# Fitting a helical minibinder to the loops of a thioesterase domain

A site made mostly of loops poses an awkward chemical problem: greasy side chains lie among exposed backbone and other polar groups, and a binder has to make up for the water it strips from them. The target here, a thioesterase domain-containing protein from Actinomycetes, presents such a surface.

Target sequence: MSIDVTDGVVTRQRVYLDDLDGFGVLHHAGYAVLFDRAVIDYWLEAGWKPDPRESVQVVRELTITYHAPIVGMCDVDVHFWVERAGRTSVTYRFEVLSTTHAVRHAEGSRVLVNLDPDSLRPVPLTDTMWEIAGPLLGRGVARPES

Starting binder, 87 residues: SLAQAIAATQRIIASLRQLLSNYQGMIKRLKRIIKRVKEKLKREGSPETAHELAEGQAFLQHVKEQTEEIKKRIPEAEAKLAELQAQ

Backbone model:
């Protein structure tokens, strides 16, 4: 009946008028924006204080599969979790759901790489980052050993 | 609780019916747009107009497919509601 959201977290997001195309349907890029906002909201609520002098995160890969279109301004739930915890990278899985969790509008994955801000080389995520990411770890996913 | 499950199922049904209504309206709009684009293609065939038609037809087909999925899910949700109410 409703989609299982036991793993990871669910964050409510809103589709605004300027997110819609000329048909009144959420633009395909808008799903990536909803997901990005959901992740940012989680990290800020957990007390994350981003400092680009200490670390920089970049997206290496984003994949989105579109199912049921979102029509009009509405609320949705973004469900996401970490499916792979690498030493220097994190792979999120996500899905954009109706607020009843009965409809999957889209699903996808995103690979995020942690970089040193000066050299721009991949570097390990910090202990603090992993502490905040703990509730996001999917079933059977463990942070990498140091 | 049972009361919470009944209320949640009722919200799911209402949401699915609203989505179905929205999709049915969008299908009507897409059909009108496709008709206009077909007439334009007849008067002044261009690669841009042919592409617009192809994209519109593909999107219409996608919405029709998603509409049929929603139609299947409504009676399933109604059956679940009836089961809960019988407890």
């Amino acid at each position: 009946m409703s989609i299982d959201v036991t793993d990871g977290v669910v964050t409510r997001q809103r589709v605004y008028l300027d997110d819609l195309d000329g048909f009144g349907v959420l633009h395909h890029a808008g799903y990536a924006v909803l997901f990005d906002r959901a992740v940012i909201d989680y990290w800020l609520e957990a007390g994350w204080k981003p400092d680009p002098r200490e670390s920089v995160q970049v997206v290496r890969e984003l994949t989105i599969t579109y199912h049921a279109p979102i029509v009009g301004m509405c609320d949705v739930d973004v469900h996401f979790w970490v499916e792979r915890a690498g030493r220097t990278s994190v792979t999120y899985r996500f899905e954009v759901l109706s607020t009843t969790h009965a409809v999957r509008h889209a699903e996808g994955s995103r690979v995020l790489v942690n970089l040193d801000p000066d050299s721009l080389r991949p570097v390990p995520l910090t202990d603090t980052m992993w502490e905040i990411a703990g509730p996001l770890l999917g079933r059977g996913v463990a942070r990498p050993e140091s | 609780s049972l009361a919470q499950a009944i209320a949640a199922t009722q919200r799911i049904i209402a949401s699915l019916r609203q989505l179905l209504s929205n999709y049915q309206g969008m299908i009507k709009r897409l059909k009108r747009i496709i008709k206009r684009v077909k007439e334009k293609l007849k008067r002044e065939g261009s690669p841009e107009t042919a592409h617009e038609l192809a994209e519109g037809q593909a999107f219409l087909q996608h919405v029709k497919e998603q509409t049929e999925e929603i139609k299947k899910r409504i009676p399933e949700a109604e059956a679940k509601l009836a089961e809960l109410q019988a407890q």

Every structure below, and every gain, loss or lack of change, is a computational estimate rather than a measurement.

The binder engages through two helices. Helix 1 runs from Ile12, against the target's Met1, Thr100 and Ala102, to Ile33, against its Phe23. Helix 2 lies across target His67, Ala68 and Pro69. Each candidate is made from the baseline, meaning the best design so far, and compared with it.

## 1. Y23V

Y23V is predicted to diminish binding sharply. The binder's Tyr23, in helix 1, rests against target Ala68, Pro69 and Val71 and hydrogen-bonds to the Pro69 backbone. With valine, the binder cannot be placed reliably. A short, branched side chain presumably replaces neither the ring's reach nor its hydroxyl, and Tyr23 stays.

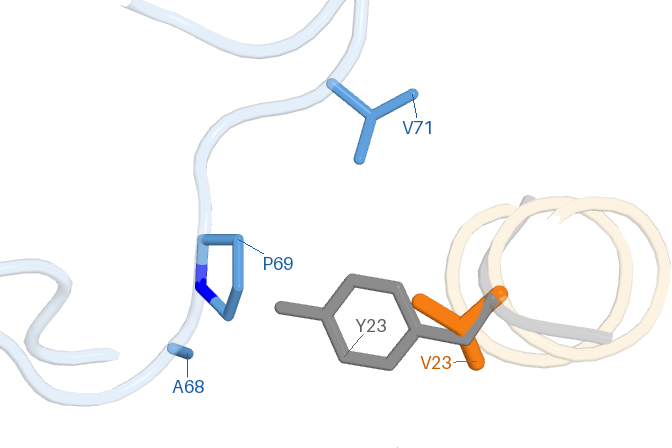
Y23V laid onto the earlier pose, with the old side chain gray, the new one orange, and target Ala68, Pro69 and Val71 blue. These views use one predicted model apiece and draw its polar contacts as dashes; the text follows the consensus of the predictions, so the two can differ.

## 2. S15E

The calculation strongly favors S15E. Serine at this helix 1 position only grazes target Thr100, whereas glutamate lies against it and hydrogen-bonds to its side chain, its backbone and target Ser98. A carboxylate suits a loop rich in hydroxyl and amide donors, which probably outweighs the contacts that binder Arg73 and Ala77 lose with target Met1. This becomes the baseline.

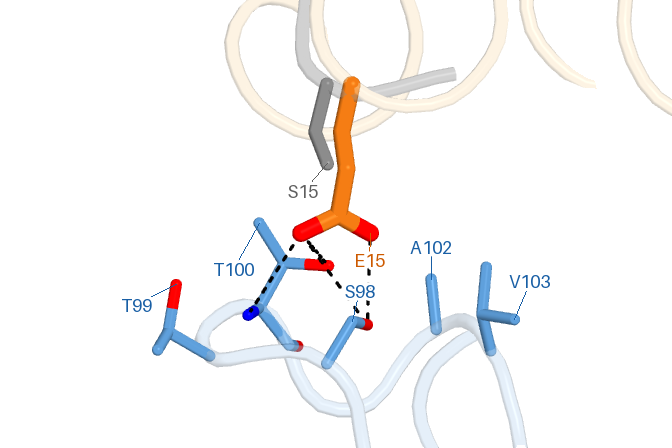
S15E beside target Ser98, Thr99, Thr100, Ala102 and Val103.

## 3. I33H/R73M

I33H/R73M is predicted to be beneficial. In helix 1, His33 leans on target Phe23 as isoleucine did. In helix 2, Met73 gives up arginine's hydrogen bond to the target's Ala102 backbone and just brushes Ala102 and Val103, while binder Ala77 regains target Met1. An uncharged side chain may suit that nonpolar patch, but neither substitution can be credited separately. Both are carried forward.

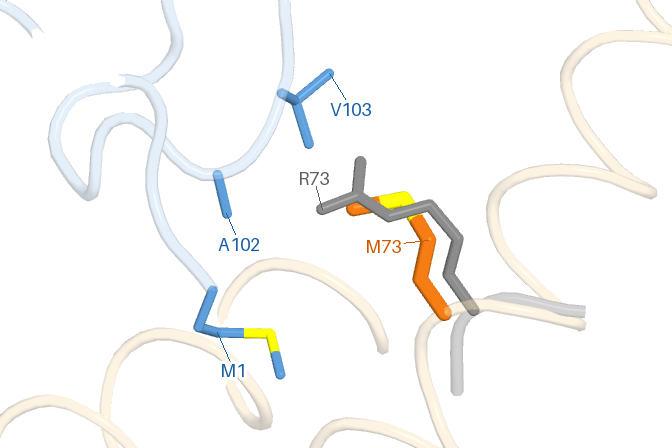
R73M with target Met1, Ala102 and Val103.

## 4. R11A/F59Q

R11A/F59Q is predicted to be neutral. Binder position 11 skims target Thr100 either way. In helix 2, Phe59 covers target Val25 and Pro69, while glutamine makes only glancing contact with Asp21 and Phe23. Binder Met26 also loses target Val71, but gains elsewhere may compensate, including a hydrogen bond from binder Glu15 to the target's Thr99 backbone. The baseline is unchanged.

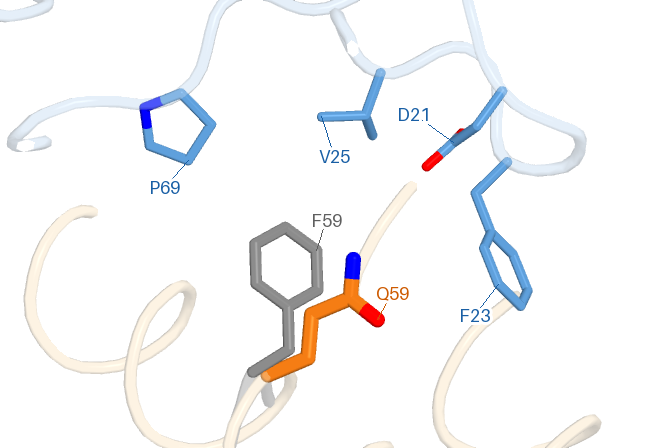
F59Q among target Asp21, Phe23, Val25 and Pro69.

## 5. I12K/R29V

The I12K/R29V candidate is predicted to bind more weakly. Binder Lys12 gains a hydrogen bond to target Ser2 but loses isoleucine's contact with Met1. Farther along helix 1, Val29 touches target Phe23 without arginine's hydrogen bond to its backbone. The cost could come from putting charge on a largely nonpolar patch, from losing the backbone bond, or from both. Neither substitution is kept.

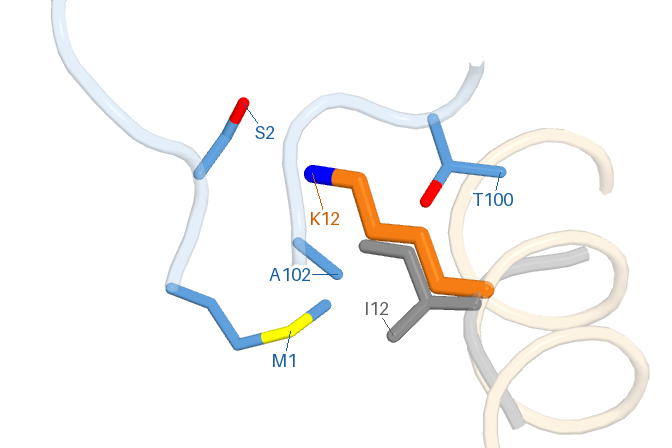
I12K with target Met1, Ser2, Thr100 and Ala102.

## 6. H33Y

H33Y leaves predicted binding about the same. Both rings sit against target Phe23, and tyrosine finds no additional partner, suggesting that its extra size has little use at this end of helix 1. The baseline keeps His33.

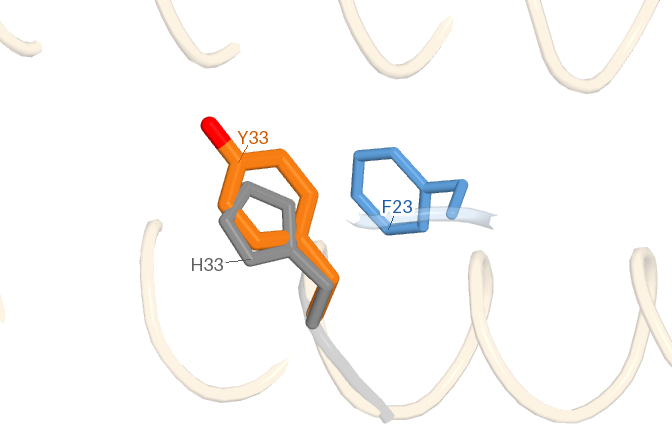
H33Y next to target Phe23.

## 7. I12M/L19I

Together, I12M/L19I are predicted to boost binding. In helix 1, Met12 keeps isoleucine's partners and adds target Ser2, while Ile19 takes over leucine's contact with target Val103. Binder Glu15 gains hydrogen bonds to target Thr99, and binder Asn22 gains one to the target's Val71 backbone.

Helix 2 gives up some contacts, including the bond from its Gln66 to the target's Ala68 backbone. The pair may seat helix 1 better at some expense to its neighbor. Both substitutions enter the baseline.

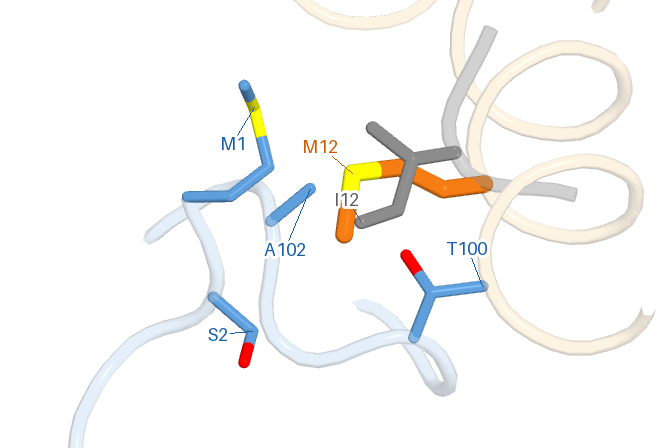
I12M with target Met1, Ser2, Thr100 and Ala102.

## 8. M12L/E15N

M12L/E15N is computed to be highly unfavorable. The binder adopts a different pose, in which Leu12 leaves the patch around target Met1 and merely grazes target Leu17. Binder Asn15 has no stable partner, so the hydrogen bonds to target Ser98, Thr99 and Thr100 are gone. Asparagine's shorter reach and missing charge are plausible causes, though leucine may contribute. The pair is dropped.

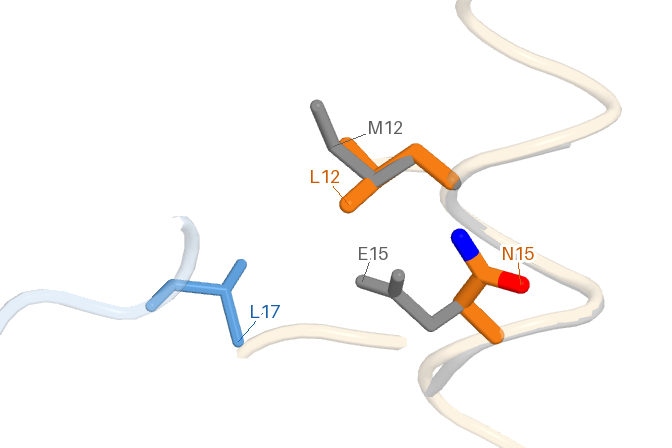
M12L/E15N near target Leu17, with the old binder laid onto the new pose.

## 9. E15Q

E15Q is predicted to be severely deleterious. The pose changes again, leaving binder Gln15 in faint contact with target Leu17, Leu20 and Asp21. Glutamine is about as long as glutamate, but it is neutral and trades an acceptor oxygen for a donor group, so the target's Ser98–Thr100 loop appears to prefer a carboxylate. The contacts do not explain why serine held the original pose and glutamine does not. Glu15 stays in the baseline.

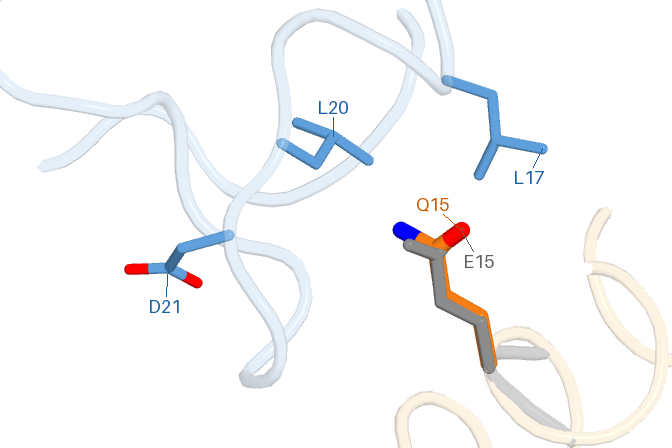
E15Q near target Leu17, Leu20 and Asp21, with the old binder laid onto the new pose.

## 10. M12I/V37A

The calculation is indifferent to M12I/V37A. Binder Ile12 loses target Ser2, while Ala77 and Lys80 in helix 2 pick up target Met1. Binder position 37 has no lasting target contact in either form. Restoring isoleucine seems to cost little, which hints that L19I mattered more in candidate 7, although V37A clouds the comparison. The baseline stands.

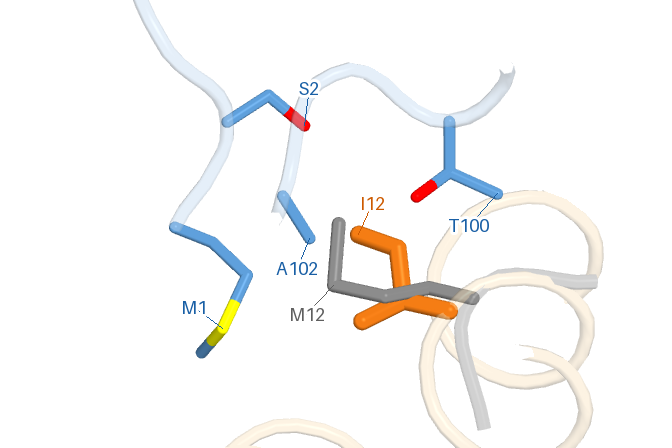
M12I with target Met1, Ser2, Thr100 and Ala102.

## 11. E15D

E15D is predicted to diminish binding. Binder Asp15 keeps the charge and still hydrogen-bonds to target Ser98 and Thr100, but it loses Thr99 and the bonds to the loop's backbone. Being one methylene shorter, it probably cannot reach all the donors. The penalty is smaller than glutamine's, suggesting that charge matters most and length completes the fit. Glutamate is retained.

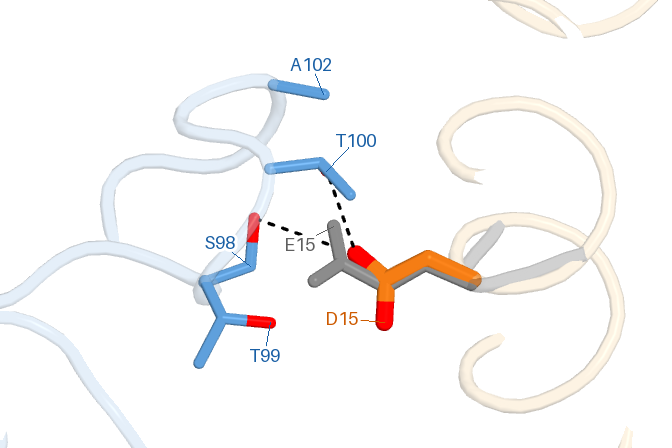
E15D beside target Ser98, Thr99, Thr100 and Ala102.

## 12. L16S/F59L

L16S/F59L is disfavored by the calculation. Leu16 in helix 1 lightly touches target Ala102 and Val103, and Phe59 in helix 2 rests on target Val25. Neither replacement holds a steady contact, and new packing elsewhere on helix 2 does not make up the difference. Lost hydrophobic surface is a likely cause. Since Phe59 was replaced without net cost in candidate 4, L16S may bear some of the blame, but it is not isolated. Neither is adopted.

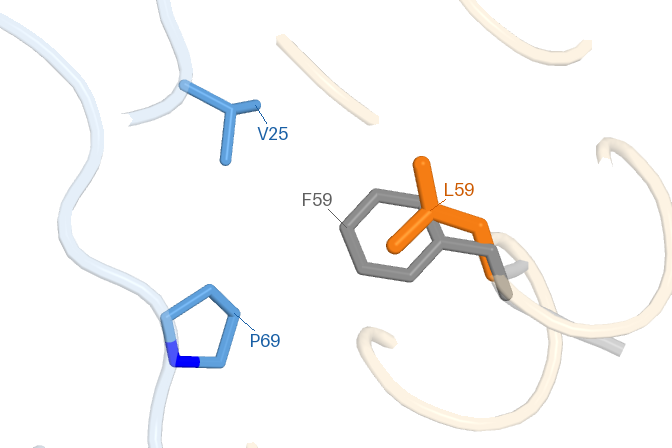
F59L with target Val25 and Pro69.

## 13. I70Y

I70Y is computed to be neutral. Isoleucine in helix 2 contacts target Val103, and tyrosine extends to Ala68 as well. Meanwhile, target Pro69 gains binder Phe59 and loses binder Gln66. The larger ring seems to redistribute packing without improving it, so Ile70 remains.

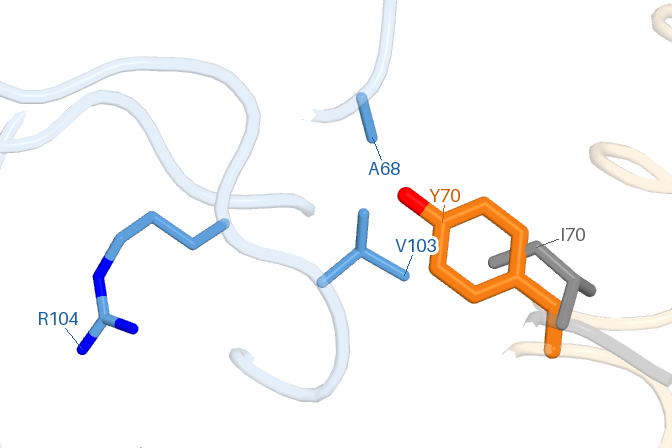
I70Y with target Ala68, Val103 and Arg104.

## 14. M12F

With M12F, the binder is predicted to bind about as tightly as before. Phenylalanine covers the same target residues as methionine: Met1, Ser2, Thr100 and Ala102. Added contacts from binder Leu16 and Lys80 bring no clear benefit. This patch apparently accepts several hydrophobic shapes, and the baseline keeps Met12.

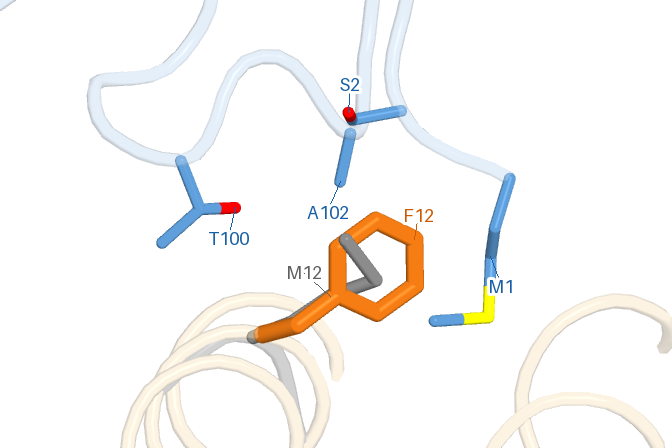
M12F with target Met1, Ser2, Thr100 and Ala102.

## 15. M26L

M26L is computed to be favorable. Methionine in helix 1 touches target Val25 and Val71, while leucine keeps only Val25, so the contacts alone do not explain the gain. Leucine has less flexibility to lose on binding and may fit more snugly. It joins the baseline.

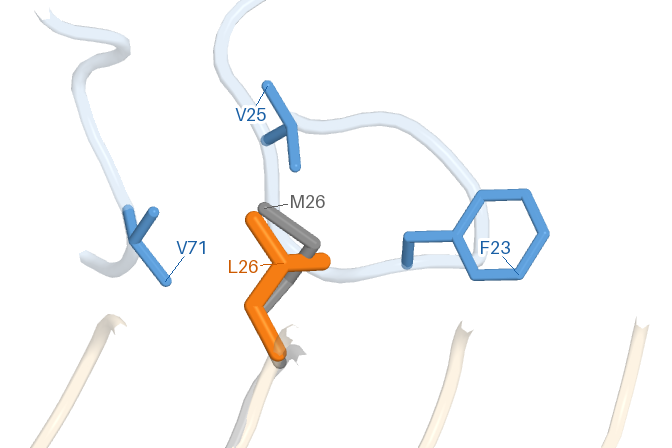
M26L among target Phe23, Val25 and Val71.

## 16. L26K

The L26K candidate is predicted to bind more weakly. Lysine reaches target Phe23, Val25 and Val71 and hydrogen-bonds to the Phe23 backbone, but binder Arg29 loses both its bond and its packing there. Lysine probably displaces a useful neighbor while bringing charge into a greasy patch. Leu26 is retained.

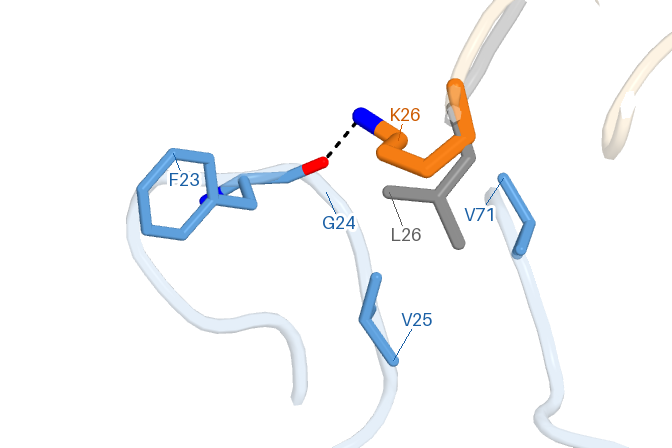
L26K among target Phe23, Gly24, Val25 and Val71.

## What this target wants from a binder

The best design is candidate 15, which carries I12M/S15E/L19I/M26L/I33H/R73M and is predicted to bind much more tightly than the start, with a confidently modelled interface.

Its sequence: SLAQAIAATQRMIAELRQILSNYQGLIKRLKRHIKRVKEKLKREGSPETAHELAEGQAFLQHVKEQTEEIKKMIPEAEAKLAELQAQ

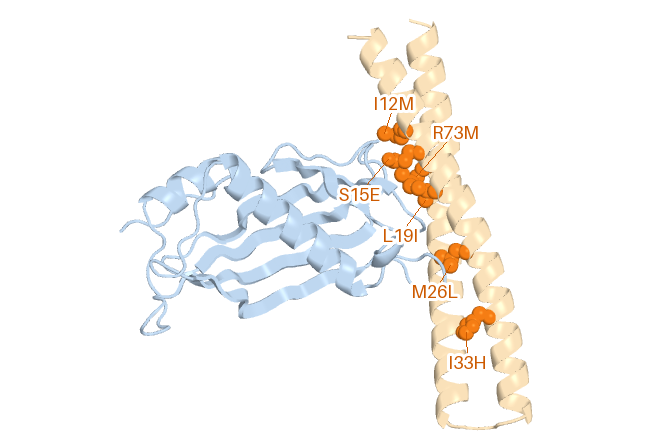
The whole final complex, with the target pale blue, the binder pale orange, and side chains that differ from the start as orange spheres.

The predictions favor two anchors on binder helix 1. Glu15 offers a carboxylate with enough reach for the hydroxyls and backbone of the target's Ser98–Thr100 loop. Tyr23 lays a ring on target Pro69 and Val71 while hydrogen-bonding to the backbone.

Around these anchors, the favored design uses nonpolar side chains: binder Leu26 on target Val25, Ile19 on target Val103 and Met73 on target Ala102, the last two supported only by paired substitutions. It also keeps backbone hydrogen bonds from binder Asn22, Arg29 and His62 to target Val71, Phe23 and His67, respectively. There appears to be latitude at binder position 12 (methionine, phenylalanine or isoleucine), 33 (histidine or tyrosine) and 70 (isoleucine or tyrosine).

In the binder, the predictions argue against shortening or neutralizing Glu15, cutting Tyr23 down to valine, placing lysine at position 26, and making the pairs I12K/R29V or L16S/F59L. They favor matching each side chain to its patch over simply touching more of the target.